The target was an ATP-binding cassette domain-containing protein from an Actinomycetes bacterium.

Target sequence: MSLVLQGQVGRGEFSREVDVTVQHGEILAIVGENGSGKSTVLQTIAGIAALKSGRLSFDNVVWDEPITKIFTPAQDRHCGVVFQDLRLFPHLSLVANVAYGLRSSGMSKQEAHARAAQELTLVGLDELADRKPEQVSGGERQRVALARALVLRPPVLLLDEPFASVDVSSRQGLRDLLPSLVQGYQGSVVLVSHDPEDVQALATNILAFG

Starting antibody Fv, with VH and VL each numbered sequentially: VH: QVQLKQSDAELVKPGASVKISCKASGYKFDNSFIHWVKQKPEQGLDWIGYIFPPLGAIKYNEKFKDKVTLTADKSSSTASMHLNSLTSEDSAVYFCKRKQRYHEYWGQGTTLTVSS VL: DILMTQSHKFMSTSVGDRVSITCKASQDISKSLAWYQQKPGRSPKVLIYSATNRQTGVPDRFTGSGSGTDFTLTISNVQSEDLTDYFCQQIRETPFTFGVGTKLELK

The predicted pose of the binder on its target:
Amino acid sequence: MSLVLQGQVGRGEFSREVDVTVQHGEILAIVGENGSGKSTVLQTIAGIAALKSGRLSFDNVVWDEPITKIFTPAQDRHCGVVFQDLRLFPHLSLVANVAYGLRSSGMSKQEAHARAAQELTLVGLDELADRKPEQVSGGERQRVALARALVLRPPVLLLDEPFASVDVSSRQGLRDLLPSLVQGYQGSVVLVSHDPEDVQALATNILAFG
Amino acid sequence: QVQLKQSDAELVKPGASVKISCKASGYKFDNSFIHWVKQKPEQGLDWIGYIFPPLGAIKYNEKFKDKVTLTADKSSSTASMHLNSLTSEDSAVYFCKRKQRYHEYWGQGTTLTVSS
Amino acid sequence: DILMTQSHKFMSTSVGDRVSITCKASQDISKSLAWYQQKPGRSPKVLIYSATNRQTGVPDRFTGSGSGTDFTLTISNVQSEDLTDYFCQQIRETPFTFGVGTKLELK
Repeated sequence: MSLVLQGQVGRGEFSREVDVTVQHGEILAIVGENGSGKSTVLQTIAGIAALKSGRLSFDNVVWDEPITKIFTPAQDRHCGVVFQDLRLFPHLSLVANVAYGLRSSGMSKQEAHARAAQELTLVGLDELADRKPEQVSGGERQRVALARALVLRPPVLLLDEPFASVDVSSRQGLRDLLPSLVQGYQGSVVLVSHDPEDVQALATNILAFG
Repeated sequence: QVQLKQSDAELVKPGASVKISCKASGYKFDNSFIHWVKQKPEQGLDWIGYIFPPLGAIKYNEKFKDKVTLTADKSSSTASMHLNSLTSEDSAVYFCKRKQRYHEYWGQGTTLTVSS
Repeated sequence: DILMTQSHKFMSTSVGDRVSITCKASQDISKSLAWYQQKPGRSPKVLIYSATNRQTGVPDRFTGSGSGTDFTLTISNVQSEDLTDYFCQQIRETPFTFGVGTKLELK
């Protein structure tokens, strides 16, 4: 059993009961209207927000349990996160963007570059490695963001509206790509979406906020 | 165990309307796409559309959009397909299915016969 | 609409043989294809998802292959219970169209 979240998730006066399990290699989609608390669930798993009550664990290691006063800081959870606005470094090449986390974790420049280039090959961008984010399409920037999040092989990948800013024609390629990347290393994925076509194509399980 | 139970076979006259229901058990009803499929004898399968209650999303095959209305009722865990202005071309077996990416569960089918 | 073509409506075979059923899409659907088996009077049953992945509980003698536009369902060591109908369906984009089916018959 991979990621287990059972409890009250909330921010301020907002609160919602959640009971989900995400196995290795599974994709959980969180769906609902804007303002329903979808991003708060992602923030709670990431360790940006604290669980109000209950328990969050990964592979039976407790990350957050208020009653026992356990709270693992976000940096110690090692989650991959892709935000809707991607947050690529505009002055770094695509390969340097992907290598960033490897360099920050202590890998040499040469090793990080080689690993990042391999990751760009997995997302089909090896020939564009030296380009900057403004020199590639929205769909290609999305692939770089995925490669950057995945290069460290995070046990949990968190995606907040991952294809919302990508044109319709490019979304299908990304829908094909994401399952293949996750299947390869068996990560647990949580994605937030309001697009039924993304959910239909990607989700192995669904949490609905109504 | 996930199960989809469809309403019984219907014999109706041309020009009438009919409601075919699909009741879910063994899973949370409003967490699934419910697809509808038409099968005429020896003519294969036509995808009619889906309903996805969590987002209020409905998608129709254009071929059926003026014939079919899809609804769902969370309280009874039931999805329904309404067919209007029936003709002999609407005689078929109709299936519902629950789909999450690659996991599928099918109802047993509902035979609709439109006969004068 | 994406047209799914199964070129053979009927195929004859013998128990123990190897048979291949083909399906061609009118445009690139990557691996977004499912194979179904349907026995008389029963609902369709998914055999293969994502073109190549065997569904849980499906015997190893069923194998899916292909990507893009050309897809194949192969049945090795055909059993008597396999003598029924097989459909492909693309799930790339709506409407999620089916092939017309292939009926596998005893030679």

All structures and binding outcomes described here were computed, and none was measured in the laboratory.

## Candidate 1

The first candidate carried VH R101→K/VL R92→S. VH R101, in CDR-H3, had only grazed target T204, whereas VL R92, in CDR-L3, had packed against Q172 and formed a salt bridge with D176 on a target helix. Relative to the starting design, the pair weakened the predicted interaction, and it was dropped.

VH K101 remained marginal, brushing target T204 and N205. VL S92 hydrogen-bonded to Q172 but no longer paired with D176. Loss of that salt bridge was the likeliest cost, since serine is short and uncharged, although neither swap was tested alone.

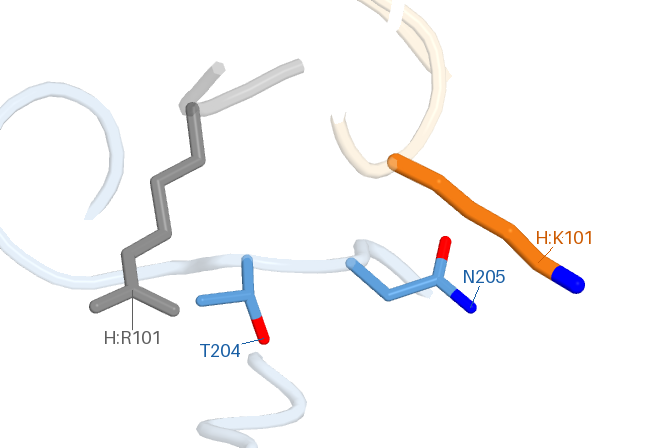
VH R101→K near target T204 and N205, with the old binder laid onto the new pose, the old side chain in gray, the new one in orange and target residues in blue. Throughout, dashed lines are the polar contacts of just the one model drawn; the description keeps to bonds found in a majority of the models.

## Candidate 2

VH A57→Y enlarged a CDR-H2 residue that had rested on target P196, in a helix. For binding to the target, the swap was predicted to be detrimental, and the starting design remained the current lead.

The tyrosine still packed on P196, and VH Q100 gained packing and a hydrogen bond at target T204. However, VH F52 lost target V199, VH P54 lost V31 and VH L55 lost H194. The bulky ring probably shifted CDR-H2 away from its largely nonpolar seat.

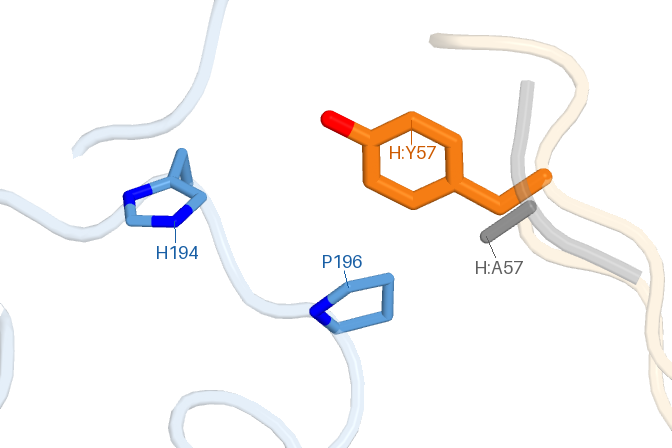
VH A57→Y beside target H194 and P196.

## Candidate 3

VH F33→T/F52→H replaced phenylalanines in CDR-H1 and CDR-H2. VH F33 had lain against target P196, V199, Q200 and I206, and VH F52 against V31, V199 and I206. Judged against the current lead, the pair greatly diminished modelled binding and was not kept.

The complex could not be placed reliably, so no new contacts could be assigned. Both replacements were smaller and more polar, and presumably covered this hydrophobic patch between target helix and strands poorly.

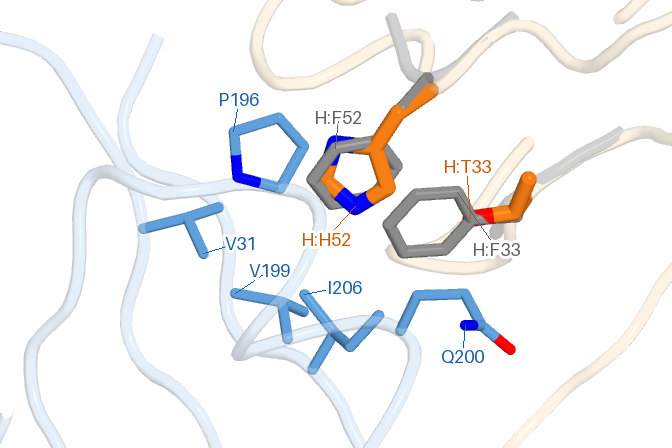
VH F33→T/F52→H laid onto the earlier design's pose, with target V31, P196, V199, Q200 and I206.

## Candidate 4

This candidate combined VH L55→Y/VL S30→Y. VH L55, in CDR-H2, had packed against target V31, G32, H194 and P196, while VL S30, in CDR-L1, had made only glancing contact with D176. Introduced into the current lead, the swaps severely impaired predicted binding and were discarded.

Again, no dependable binding geometry emerged. A rigid tyrosine may have been too large for the space that leucine filled, but crowding near target D176 could also have contributed.

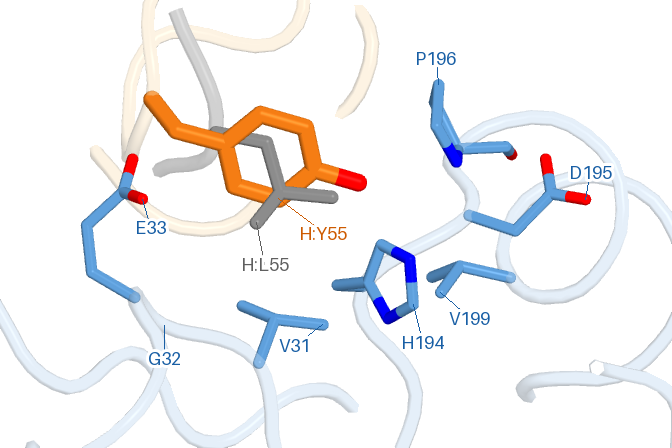
VH L55→Y laid onto the earlier design's pose, with target residues including V31, G32, H194 and P196.

## Candidate 5

VH L55→M/A57→T altered the CDR-H2 leucine that touched target V31, G32, H194 and P196, together with the nearby alanine on P196. With these swaps, the modelled interface became neither appreciably stronger nor weaker, and the current lead was retained.

VH M55 packed on target V31, H194, D195 and P196, and VH T57 kept the P196 contact, although VH F52 moved off V31. Flexible, nonpolar methionine apparently stood in for leucine, and threonine seemed small enough to fit where tyrosine had disturbed the loop.

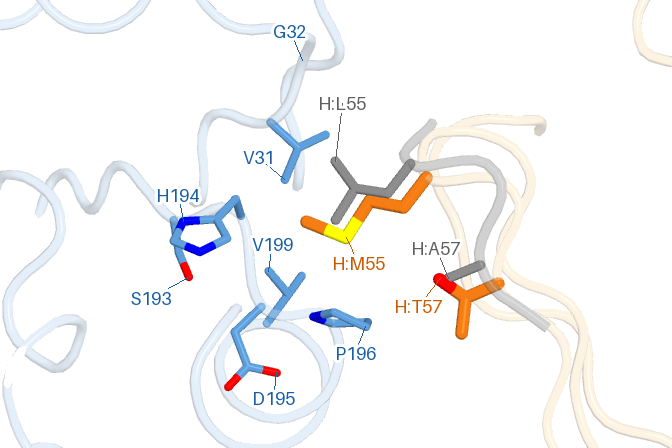
VH L55→M/A57→T with target residues including V31, H194, D195 and P196.

## Candidate 6

VL F96→G removed a CDR-L3 ring that had packed against target Q200. Relative to the current lead, the swap strengthened the predicted interaction, and it was carried forward.

The glycine made no persistent target contact, and the differences appeared in VH. Y50 gained a hydrogen bond to target E197, and Q100 packed on T204 and hydrogen-bonded to its backbone. Meanwhile VH F33 lost target I206 and VH Y102 lost T204. Removing the ring may have let the heavy-chain loops settle more favorably, although the contacts alone did not establish why the trade paid off.

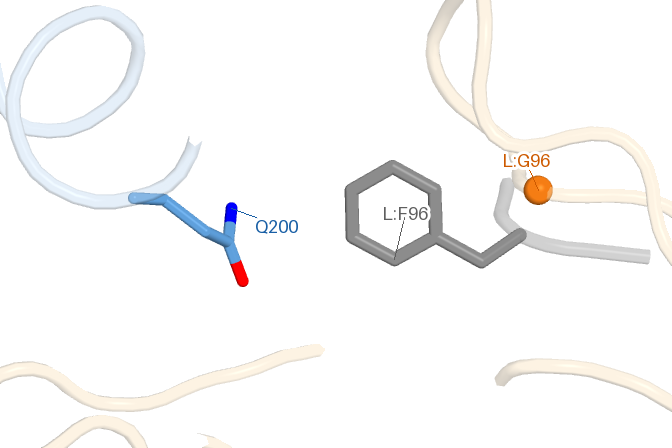
VL F96→G near target Q200.

## Candidate 7

The next swaps were VH Q100→L/VL S32→N. VH Q100, in CDR-H3, had packed on target T204 and bonded to its backbone, while VL S32, in CDR-L1, had scarcely reached D176. In terms of predicted binding, the pair was beneficial, and both swaps joined VL G96 in the current lead.

VH L100 gave up the hydrogen bond but packed on both T204 and I206. VL N32 hydrogen-bonded to D176, and VH R101 gained a bond to the backbone of target L202. Leucine plausibly suited the nonpolar I206, and the longer asparagine could reach the carboxylate, but their contributions were not separated.

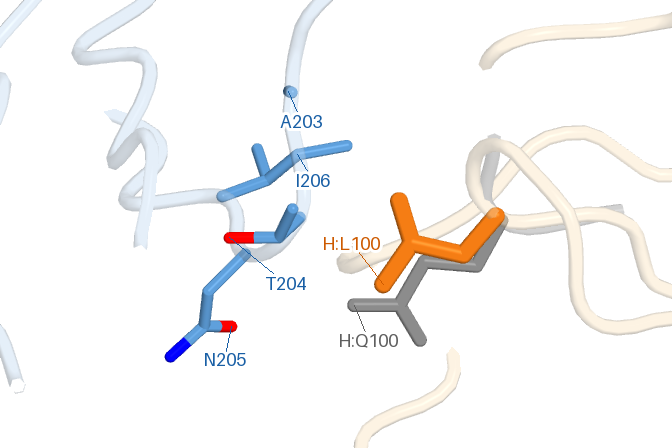
VH Q100→L with target A203, T204, N205 and I206.

## Candidate 8

VH D30→T changed a CDR-H1 residue that had only skimmed target A208, on a strand. Judged against the current lead, it conferred essentially no change in computed binding and was not adopted.

The threonine lay loosely near target I206 and A208, and VH L55 lost its contact with H194. In this pose, position 30 seemed too peripheral for the choice between these side chains to matter.

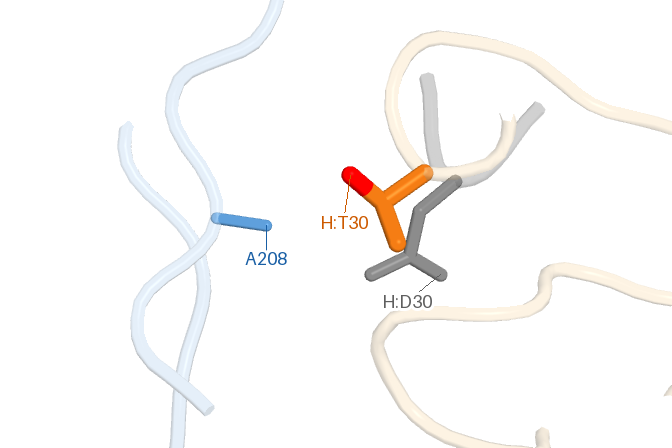
VH D30→T near target A208.

## Candidate 9

This candidate carried VH F33→I/L55→K. VH F33 had been packing on target P196, V199 and Q200, and VH L55 on V31, G32, H194 and P196. Placed in the current lead, the swaps sharply impaired modelled binding and were rejected.

VH I33 retained P196 and Q200, but VH K55 only brushed G32 and E33, and VH A57 came off P196. New contacts from VH K99 and R101 to target Q200 did not compensate. A charged lysine was probably ill suited to the nonpolar surface of V31 and P196, though the smaller residue at position 33 might have shared the cost.

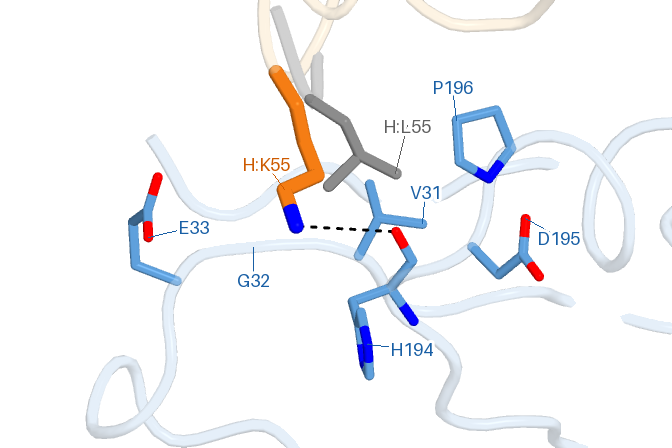
VH L55→K with target residues including V31, G32, E33 and P196.

## Candidate 10

VH F33→I/F52→I replaced the ring on target P196, V199 and Q200 and the ring on V31, V199 and I206. With this pair, the interface was predicted to become stronger, and the candidate became the current lead.

VH I33 packed on Q200 and I206, and VH I52 on P196 and V199. Elsewhere in VH, D30 settled against target A208, Y50 against Q200 and R101 against P179, while H35 lost a hydrogen bond to Q200 and L55 lost G32 and H194. Compact aliphatic side chains may have allowed a closer fit while preserving the hydrophobic character that candidate 3 lacked. The presence of VH I33 here also pointed to lysine as the main liability in candidate 9, although I33 might have needed I52 beside it.

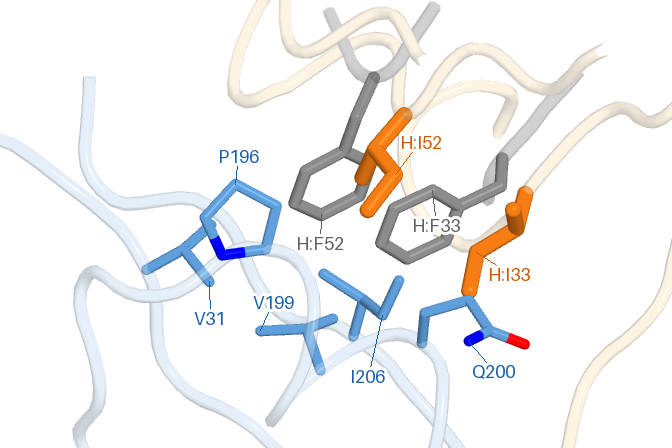
VH F33→I/F52→I with target V31, P196, V199, Q200 and I206.

## Candidate 11

In VH D30→L/Y50→S, the aspartate had been resting on target A208, and the CDR-H2 tyrosine had hydrogen-bonded to E197 and packed on Q200. Relative to the current lead, the swaps made the predicted interaction far weaker and were set aside.

The model gave no trustworthy arrangement of the complex. Serine keeps a hydroxyl but lacks the reach and ring surface of tyrosine, so it probably could not engage the target helix. A cost from VH L30 could not be excluded.

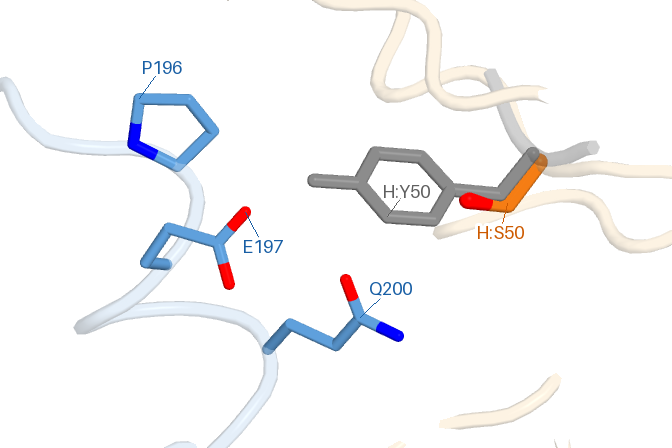
VH Y50→S with target P196, E197 and Q200.

## Candidate 12

VH I33→G/R101→P altered CDR-H1 and CDR-H3 together. VH I33 had packed on target Q200 and I206. VH R101, by now well engaged, had packed on P179, L202 and T204, bonded to the backbone of A201 and made a main-chain hydrogen bond with A203. For predicted binding, the pair was highly detrimental, and the current lead stood.

VH G33 had no lasting contact, and VH P101 preserved the packing but not the hydrogen bonds, consistent with proline lacking both a backbone NH and a polar side chain. VH D30 left target A208, and VH P54 slid from V31 and A208 to I206. VH H35 and I52 gained contacts with Q200, but these apparently could not offset the missing isoleucine and bonds.

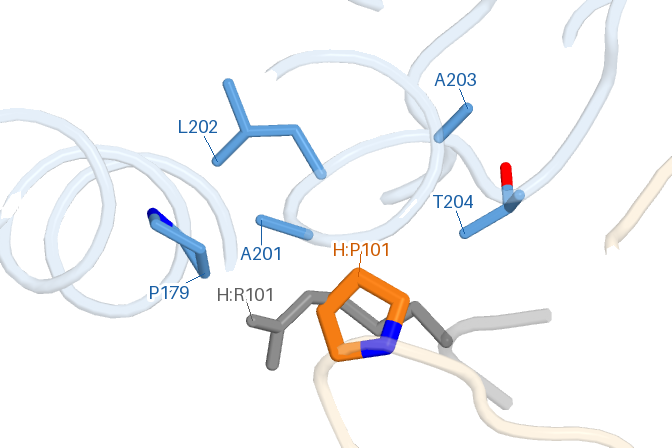
VH R101→P with target P179, A201, L202, A203 and T204.

## Candidate 13

VH N31→L/P54→D changed residues facing the target strands. VH N31, in CDR-H1, had packed on N205 and hydrogen-bonded to it and to the backbone of I206. VH P54, in CDR-H2, had rested on V31 and A208. Judged against the current lead, the pair conferred much poorer modelled binding and was not retained.

The binder's position was too uncertain for contacts to be read. Leucine cannot reproduce the amide's hydrogen bonds, and aspartate would bring charge to a nonpolar site, so either swap could have been responsible.

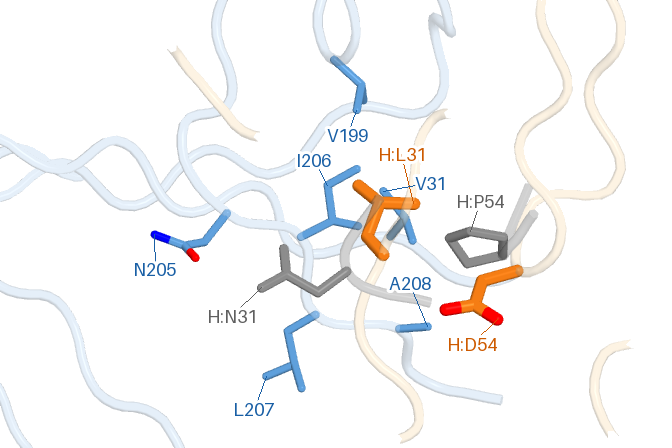
VH N31→L/P54→D laid onto the earlier design's pose, with target residues including V31, N205, I206 and A208.

## Candidate 14

This candidate combined VH D30→T/K59→S. VH D30 had been packing on target A208, and VH K59, in CDR-H2, had lain at the edge of contact with E197. Introduced into the current lead, the swaps impaired predicted binding and were dropped.

VH T30 only skimmed I206 and A208, and VH S59 remained marginal to E197. VH L55 lost target P196, and VH Y102 lost T204 and its bond to the G25 backbone. The threonine swap had been neutral in candidate 8, but the aspartate had since become better packed. The decline could therefore have reflected that lost packing, the removal of a positive charge near E197, or both.

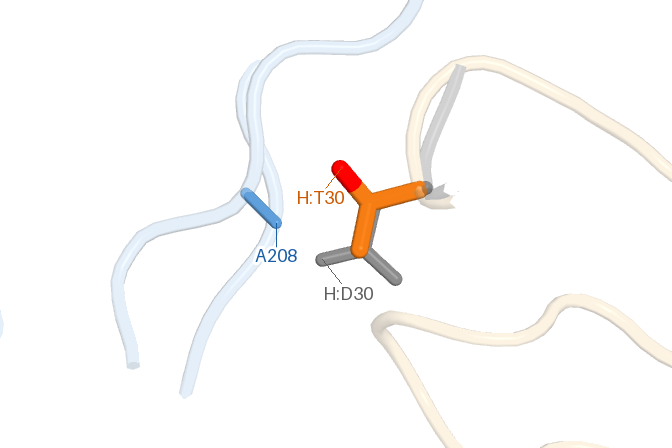
VH D30→T beside target A208.

## Candidate 15

VH Y50→L/VL S30→D replaced the tyrosine that engaged target E197 and Q200 and the serine that now packed against D176. With these swaps, the interface was predicted to become far weaker, and they were not kept.

No credible pose was obtained. Leucine could not hydrogen-bond to E197, and the new aspartate would have faced the like charge of D176. Both were plausible penalties, but neither was isolated.

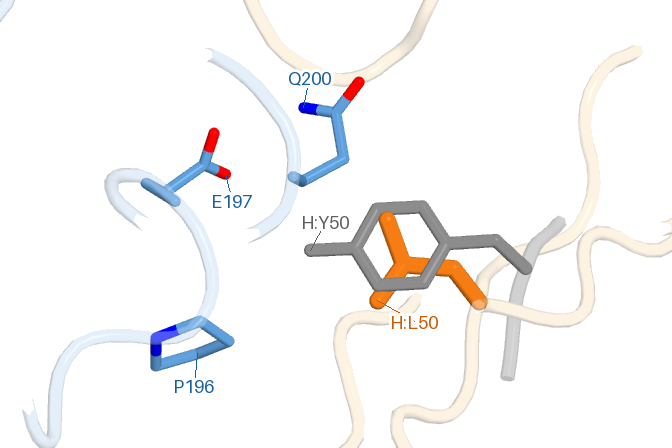
VH Y50→L with target P196, E197 and Q200.

## Final design and target preferences

Candidate 10 was the best design overall, with a confidently modelled interface and far better predicted binding than the start. It carried VH F33→I/F52→I/Q100→L and VL S32→N/F96→G.

Final sequence: VH: QVQLKQSDAELVKPGASVKISCKASGYKFDNSIIHWVKQKPEQGLDWIGYIIPPLGAIKYNEKFKDKVTLTADKSSSTASMHLNSLTSEDSAVYFCKRKLRYHEYWGQGTTLTVSS VL: DILMTQSHKFMSTSVGDRVSITCKASQDISKNLAWYQQKPGRSPKVLIYSATNRQTGVPDRFTGSGSGTDFTLTISNVQSEDLTDYFCQQIRETPGTFGVGTKLELK

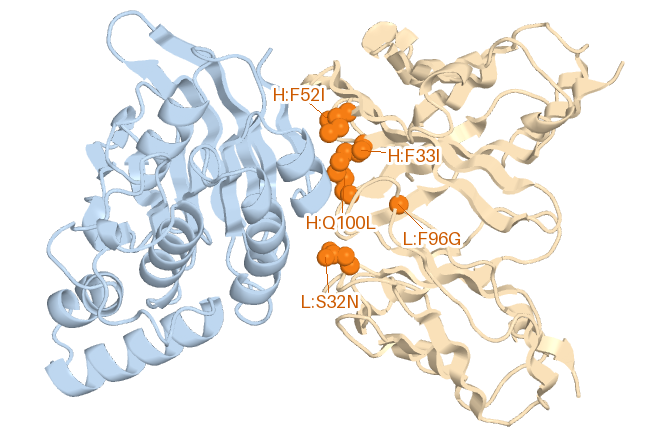
The whole final complex, with the target in pale blue, the binder in pale orange and side chains that differ from the start as orange spheres.

The predictions favored compact, nonpolar side chains over the patch formed by target V31, P196, V199, I206 and A208 and the adjoining Q200 and T204. VH I33, I52, P54, L55 and L100 supplied this packing, with a small residue at VH 57. Methionine at VH 55 and threonine at VH 57 were tolerated together, and glycine was preferred to phenylalanine at VL 96.

Around that patch, the predictions favored polar groups matched to specific partners. VH N31 bonded to target N205 and the I206 backbone, VH Y50 to E197, VH R101 to the A201 and A203 backbone, and VH Y102 to the G25 backbone. Target D176 was met by a hydrogen bond from VL N32 and a salt bridge from VL R92, which also engaged Q172.

The predictions disfavored tyrosine at VH 57. They also disfavored candidates with charge at VH 54 or 55, tyrosine at VH 55, small or polar residues at VH 33 and 52, an acidic residue facing target D176, or loss of the polar contacts at VH 31, 50 and 101 or VL 92. Because these latter changes all came in pairs, their individual effects remained inferences.